User: The target is a bacterial DUF1858 domain-containing protein, or possibly one domain of it, with this sequence: MEITRDTIIGEVLMDYPEAQEIMLKHFGEQVACVMCPAQAFDTFGMIAEIHGIEDGVVEAMLAEMREAITAAKKEANKHLI

The starting design is a 64-residue minibinder: SSSSSSTDADKALLKMFQDMLRELEREVKGASDKTREIIEPKIKIARRLIAKLERRIREREAAQ

Computed backbone of the complex, before any changes:
Amino acid sequence: MEITRDTIIGEVLMDYPEAQEIMLKHFGEQVACVMCPAQAFDTFGMIAEIHGIEDGVVEAMLAEMREAITAAKKEANKHLI
Amino acid sequence: SSSSSSTDADKALLKMFQDMLRELEREVKGASDKTREIIEPKIKIARRLIAKLERRIREREAAQ
């Protein structure tokens, strides 16, 4: 799964609940309320715009999420040969 | 030991998404054009995620 600004937050949480902790770390408690109505169906980019979060912060969070997901997939996937 | 709680988390999330969808459908019925433009994409996304989650729960229960 590629995680970008156009990725829907609820879709990530379905596969990787750890993403909530990463969001809380970078965006703070106000934005990490994914249980609030309507936020789970927004994209990361839309939430960042609403809260005035800088592009560099958003990209750092997305990069950390991608690394965490890649590491989890690598551990879950067995060897090919 | 295999009766542990991972499907409980999936079912809780499904219920939350279903409740949110029900609210969105209720709001779109009386919505202005501006409000409808905001809500319709969310309804589409909610239905897609709900279908995905229902399939996942069905597969996990069948595997157990």

How does it sit on the target?

Advisor: All structures and binding effects here are computed, not measured. Two binder helices cover a largely nonpolar patch around the target's helical M14 and loop residue F41. The first helix contributes L13, M16, F17, M20 and L24, and the second I45, A46, L49 and L53. At the edges, binder K42, K52 and R56 form salt bridges with target D42, E11 and D15, respectively. The best design so far serves as the template for each variant.

User: Binder F17 rests against target G10, M14 and F41. How should F17K rank against the template?

Advisor: Far below it in predicted binding, with no reliable placement on the target. Lysine probably fails by putting a charge in a nonpolar site, so F17 stays.

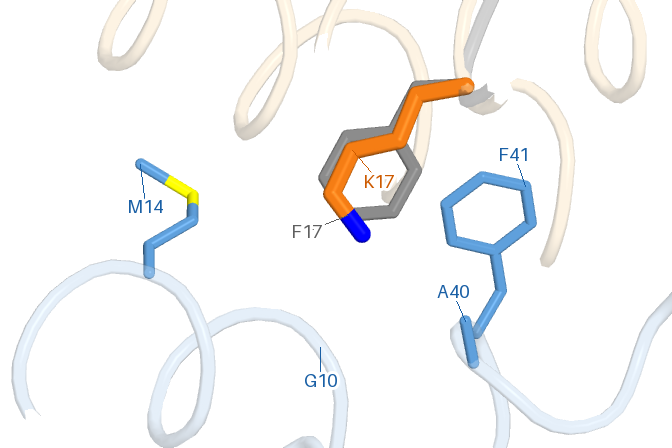
F17K laid onto the earlier pose near target G10, M14 and F41, with the old side chain gray, the new one orange and target residues blue. Only one of the repeated predictions is pictured each time, with dashes for its possible hydrogen bonds; only those that persist from model to model count as bonds in the text.

User: Binder M20 touches target P37, A40 and F41, while P41 in the binder's second helix has no steady contact. Is F17Y/M20T/P41R likely to be stickier?

Advisor: No, predicted binding is about the same, and the template stands. Y17 meets target A40 and F41, T20 keeps P37 and F41, and R41 reaches target M46. Gains and losses may be cancelling out.

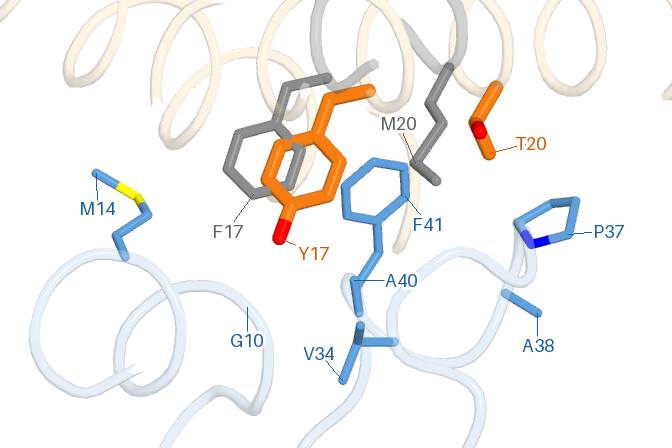
F17Y and M20T near target G10, M14, P37, A40 and F41.

User: Binder E23 only grazes target P37. Is E23D favourable?

Advisor: It is predicted to be neutral and is not kept. The shorter aspartate has no steady target contact, and nearby contacts shift a little. The glutamate seems to contribute little in this design.

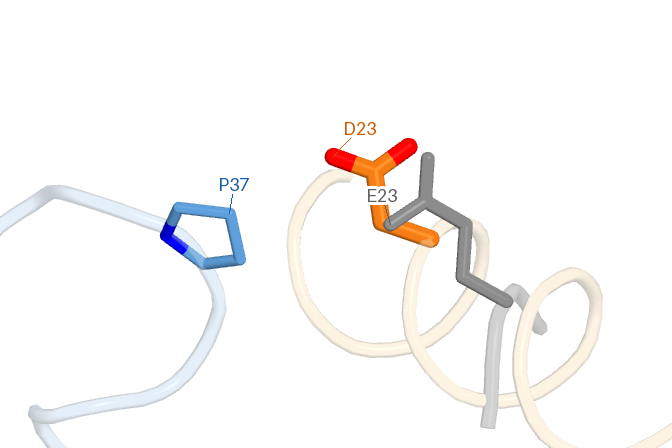
E23D beside target P37.

User: Binder A46 lies against target F41, as F17 does. Where does F17I/A46R rank?

Advisor: Far below the template, by prediction, and without a dependable binding pose. Isoleucine lacks the ring's broad face, and arginine may crowd target F41. Either could be responsible, and neither is kept.

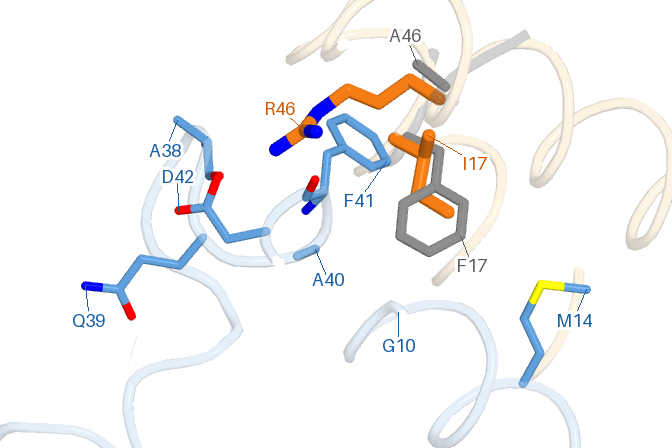
F17I and A46R laid onto the earlier pose near target G10, M14, F41 and D42.

User: Binder A9 has no steady contact, and I45 touches target I8 and F41. Is A9N/F17Y/I45T likely to be stickier?

Advisor: Yes, it is predicted to be stickier and becomes the template. N9 reaches target P17, and T45 retains I8 and F41. Y17 lies against target G10, A40 and F41 and hydrogen-bonds to the G10 backbone. A ring with a polar tip plausibly suits the exposed backbone at a glycine. However, the earlier Y17 variant lacks that bond, and no mutation here can take sole credit.

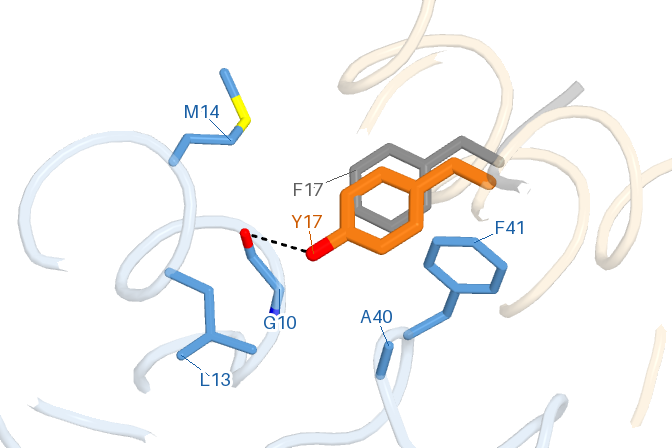
F17Y among target G10, L13, M14, A40 and F41.

User: Binder N9 now touches target P17, and L53 touches target M14. Is N9A/L53W favourable?

Advisor: No, it is predicted to be strongly unfavourable, with no trustworthy pose, so both are dropped. The starting design docks with A9, which casts suspicion on the bulky tryptophan beside target M14, though the effects are not separated.

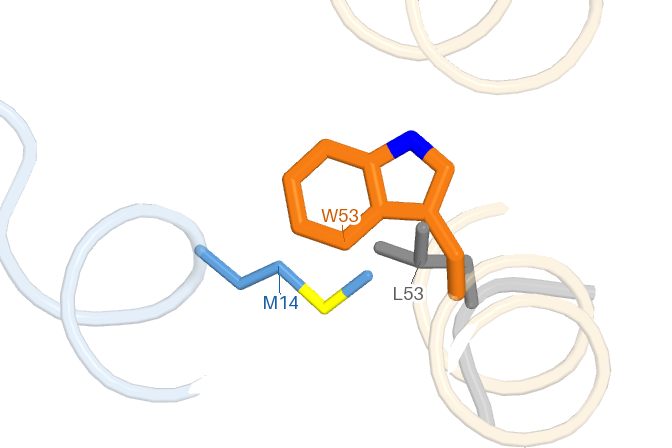
L53W beside target M14.

User: Binder T7 makes no steady contact, and binder L13 touches target M14. How does T7I/L13F rank?

Advisor: Above the template in predicted binding, so both carry forward. I7 stays off the target, while F13 spreads over target L13, M14 and P17. Binder M20 also picks up target A40 as Y17 loses it, and K42 hydrogen-bonds to the target's A38 backbone. Wider nonpolar coverage by the ring is the likely explanation, although I7 could contribute indirectly.

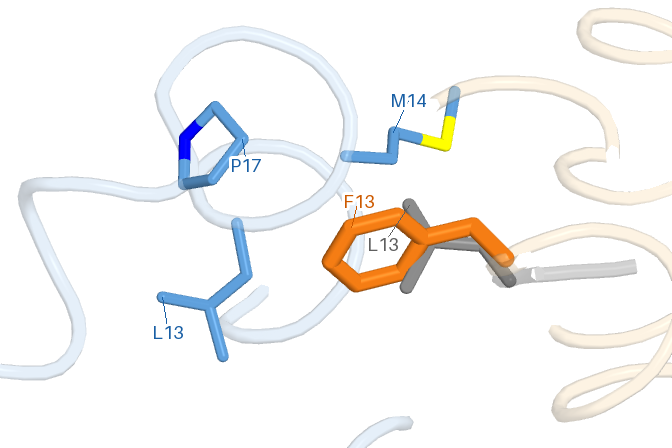
Binder L13F against target L13, M14 and P17.

User: Binder D10 has no steady contact, and L53 still meets target M14. Is D10E/L53M likely to be stickier?

Advisor: No, it is expected to be less sticky and is set aside. E10 stays off the target and M53 still touches target M14, so the contacts do not explain the drop. Flexible methionine may fit less snugly than leucine.

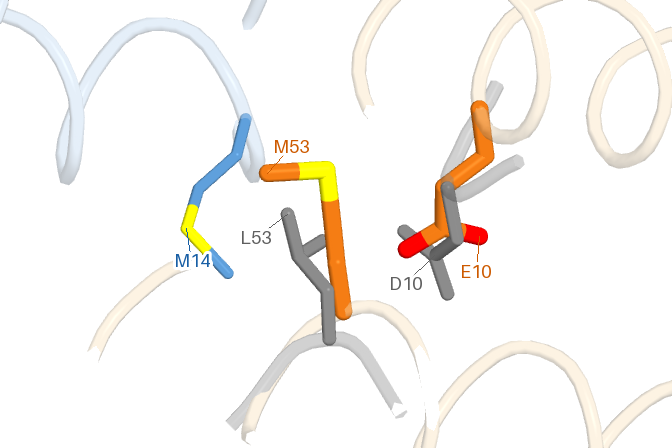
L53M and D10E, with target M14.

User: Binder F13 covers target L13, M14 and P17, and L24 touches target F41. Binder K52 pairs with target E11 and leans on M14. Is F13M/L24Y/K52I favourable?

Advisor: No, the prediction is strongly unfavourable, with no credible docking, and the template stays. The variant removes a ring, adds bulk near target F41 and gives up a charge partner for E11. Any of these could hurt.

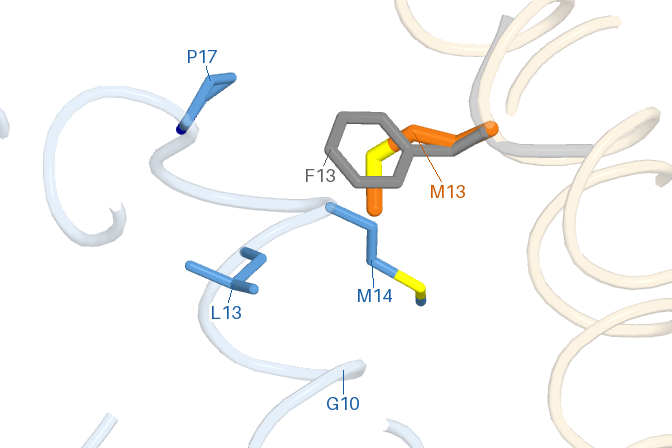
F13M laid onto the earlier pose near target G10, L13, M14 and P17.

User: D33, in the binder's second helix, has no steady target contact. Where does D33G rank?

Advisor: Level with the template in predicted binding, and it is not adopted. G33 makes no steady contact either, so this side chain appears unimportant to the interface.

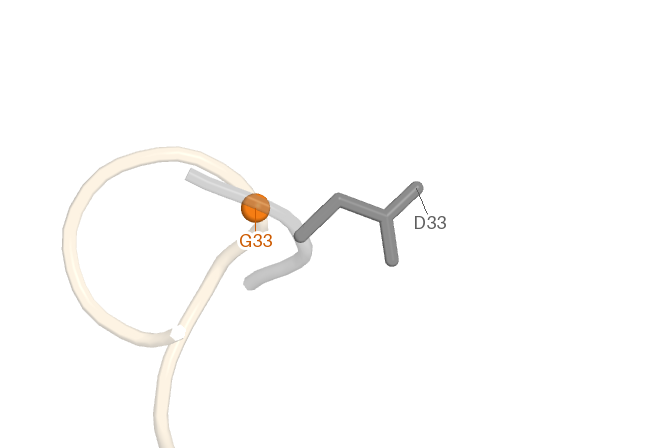
D33G, with no target residue close enough to draw.

User: Binder L53 sits against target M14. Is L53E alone likely to be stickier?

Advisor: No, it is predicted to be far less sticky, so leucine stays. E53 scarcely reaches target M14, and a carboxylate is probably a poor partner for that nonpolar side chain. With the tryptophan and methionine variants, this suggests a preference for leucine's shape as well as its hydrophobicity.

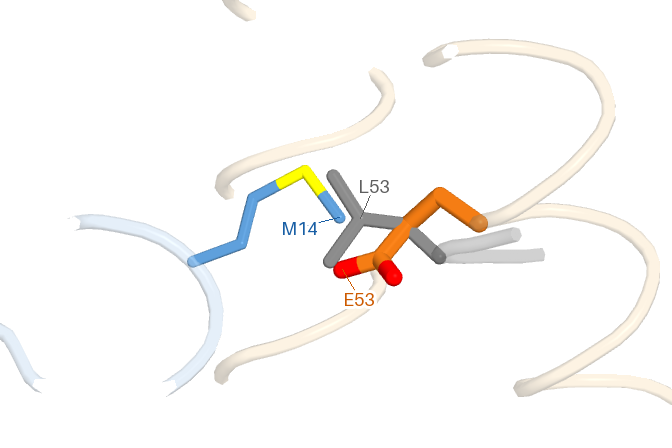
L53E beside target M14.

User: S3, near the start of the binder's first helix, has no steady target contact. Is S3L favourable?

Advisor: Yes, it is predicted to be favourable and joins the template. L3 has no steady contact either, so direct contacts cannot account for the gain. Leucine favours helices more than serine does and may steady this end of the binder.

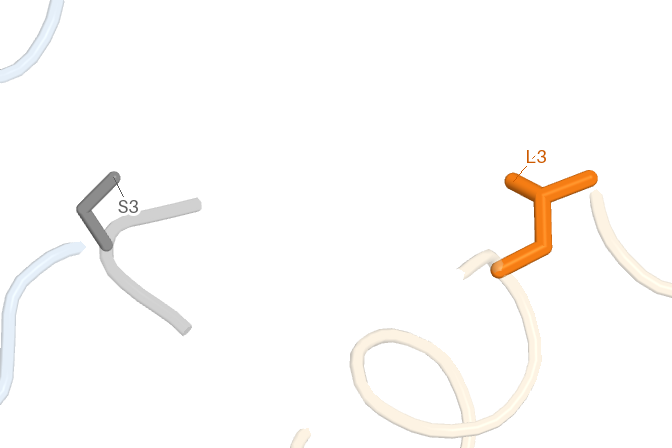
S3L, with the old binder laid onto the new pose and no target residue close enough to draw.

User: Binder M20 now spans target M35, C36, P37, A40 and F41. Binder L24 touches P37 and F41, and A46 touches F41. How does M20R/L24I/A46V rank?

Advisor: Far below the template in predicted binding, so none is kept. R20 hydrogen-bonds to the target's P37 backbone and retains A40 and F41, but loses M35 and C36. I24 and V46 touch only F41. Binder F13 and M16 shift their contacts, and Y17 loses target G10, hydrogen bond included. The added charge and the branching near the backbone may together unsettle the fit.

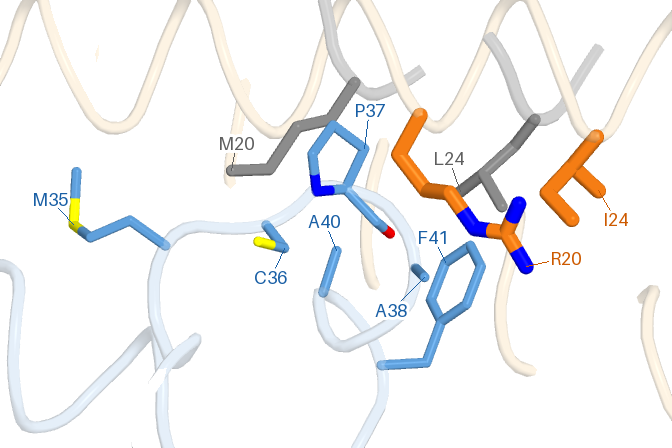
M20R and L24I near target M35, C36, P37, A40 and F41.

User: Binder M20 keeps that broad reach in the template, and binder P41 has no steady contact. Is M20T/P41R likely to be stickier here?

Advisor: No, it is predicted to be less sticky and is dropped. T20 touches target P37, A38 and F41, while R41 finds no steady partner. Binder F13 and M16 also lose target M35. Threonine seems too short to cover the loop. The same pair comes out level earlier alongside F17Y, perhaps because tyrosine offsets the loss or because M20 covers less in the starting design.

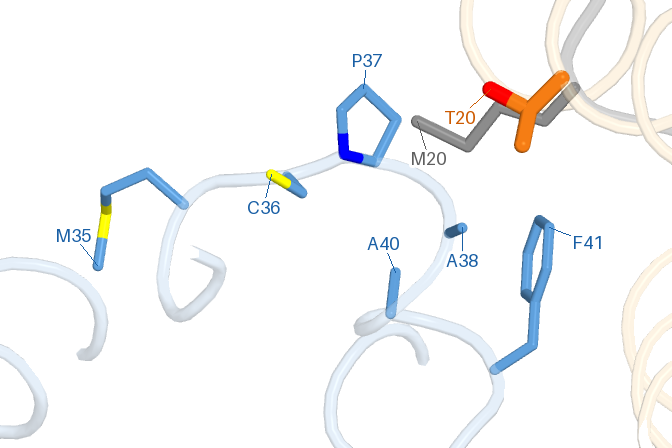
M20T near target M35, C36, P37, A38, A40 and F41.

User: Binder F13 now touches target L13, M14, P17 and M35, while L24 and A46 both contact target F41. Is F13S/L24I/A46R favourable?

Advisor: No, it is predicted to be strongly unfavourable, with no convincing pose, and the template is unchanged. Serine gives up the ring's nonpolar surface, and arginine may again crowd target F41. Both I24 and R46 also appear in other poorly ranked variants, but never alone, so the cause is uncertain.

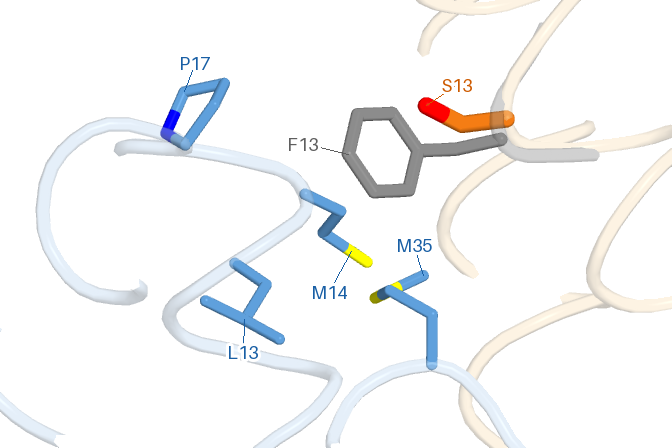
F13S laid onto the earlier pose near target L13, M14, P17 and M35.

User: K34, in the binder's second helix, has no steady target contact. Where does K34A rank?

Advisor: Level with the template in predicted binding, so K34 stays. A34 is also off the interface, which probably explains why losing the charge matters little.

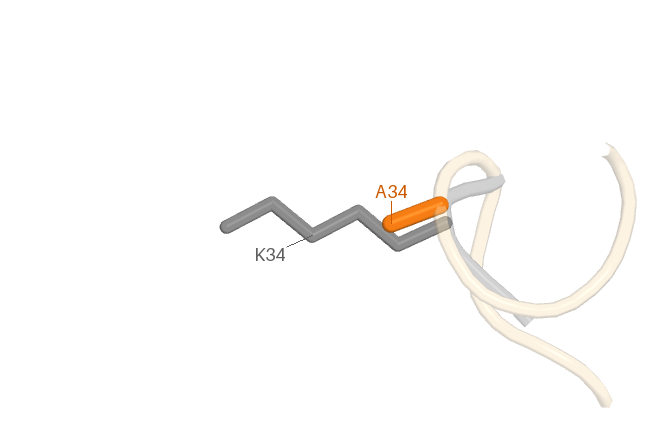
K34A, with no target residue close enough to draw.

User: Which design is best overall?

Advisor: The template carrying S3L/T7I/A9N/L13F/F17Y/I45T, which is predicted to bind far better than the start and has a confidently modelled interface: SSLSSSIDNDKAFLKMYQDMLRELEREVKGASDKTREIIEPKIKTARRLIAKLERRIREREAAQ

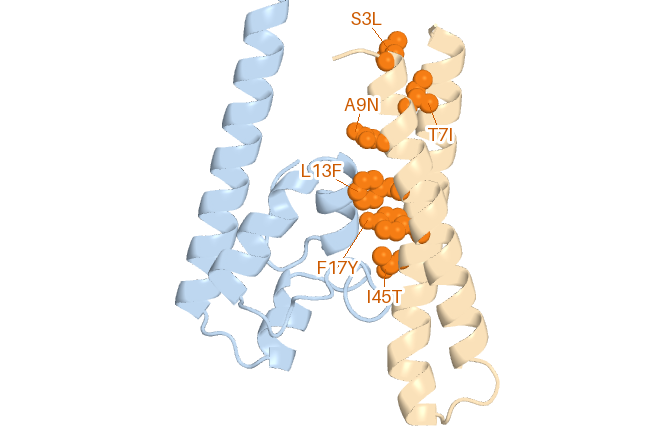
The whole final complex, with the target pale blue, the binder pale orange and side chains that differ from the start as orange spheres.

User: What does this target want from a binder?

Advisor: The predictions favour close nonpolar coverage of target M14, F41 and the loop around P37. On the binder's first helix, that means aromatic rings at 13 and 17, with F13 spanning target L13, M14, P17 and M35, and Y17 able to hydrogen-bond to the G10 backbone. A long, uncharged M20 follows the loop, and L24 meets P37 and F41.

On the second helix, the best design sets T45 and a small A46 against target F41, L49 between F41 and M14, and L53 on M14. Charges sit at the rim, where binder K42 pairs with target D42, R48 and K52 with E11, and R56 with D15, though no variant isolates these pairs. Away from the interface, leucine at binder position 3 is favoured, while 33 and 34 appear tolerant.

The clearest thing to avoid is charge on the nonpolar patch, as at binder positions 17 and 53. Variants that shorten M20, remove the F13 ring, enlarge A46 or replace L24 also tend to be predicted worse, but that evidence comes from combined mutations and is less certain.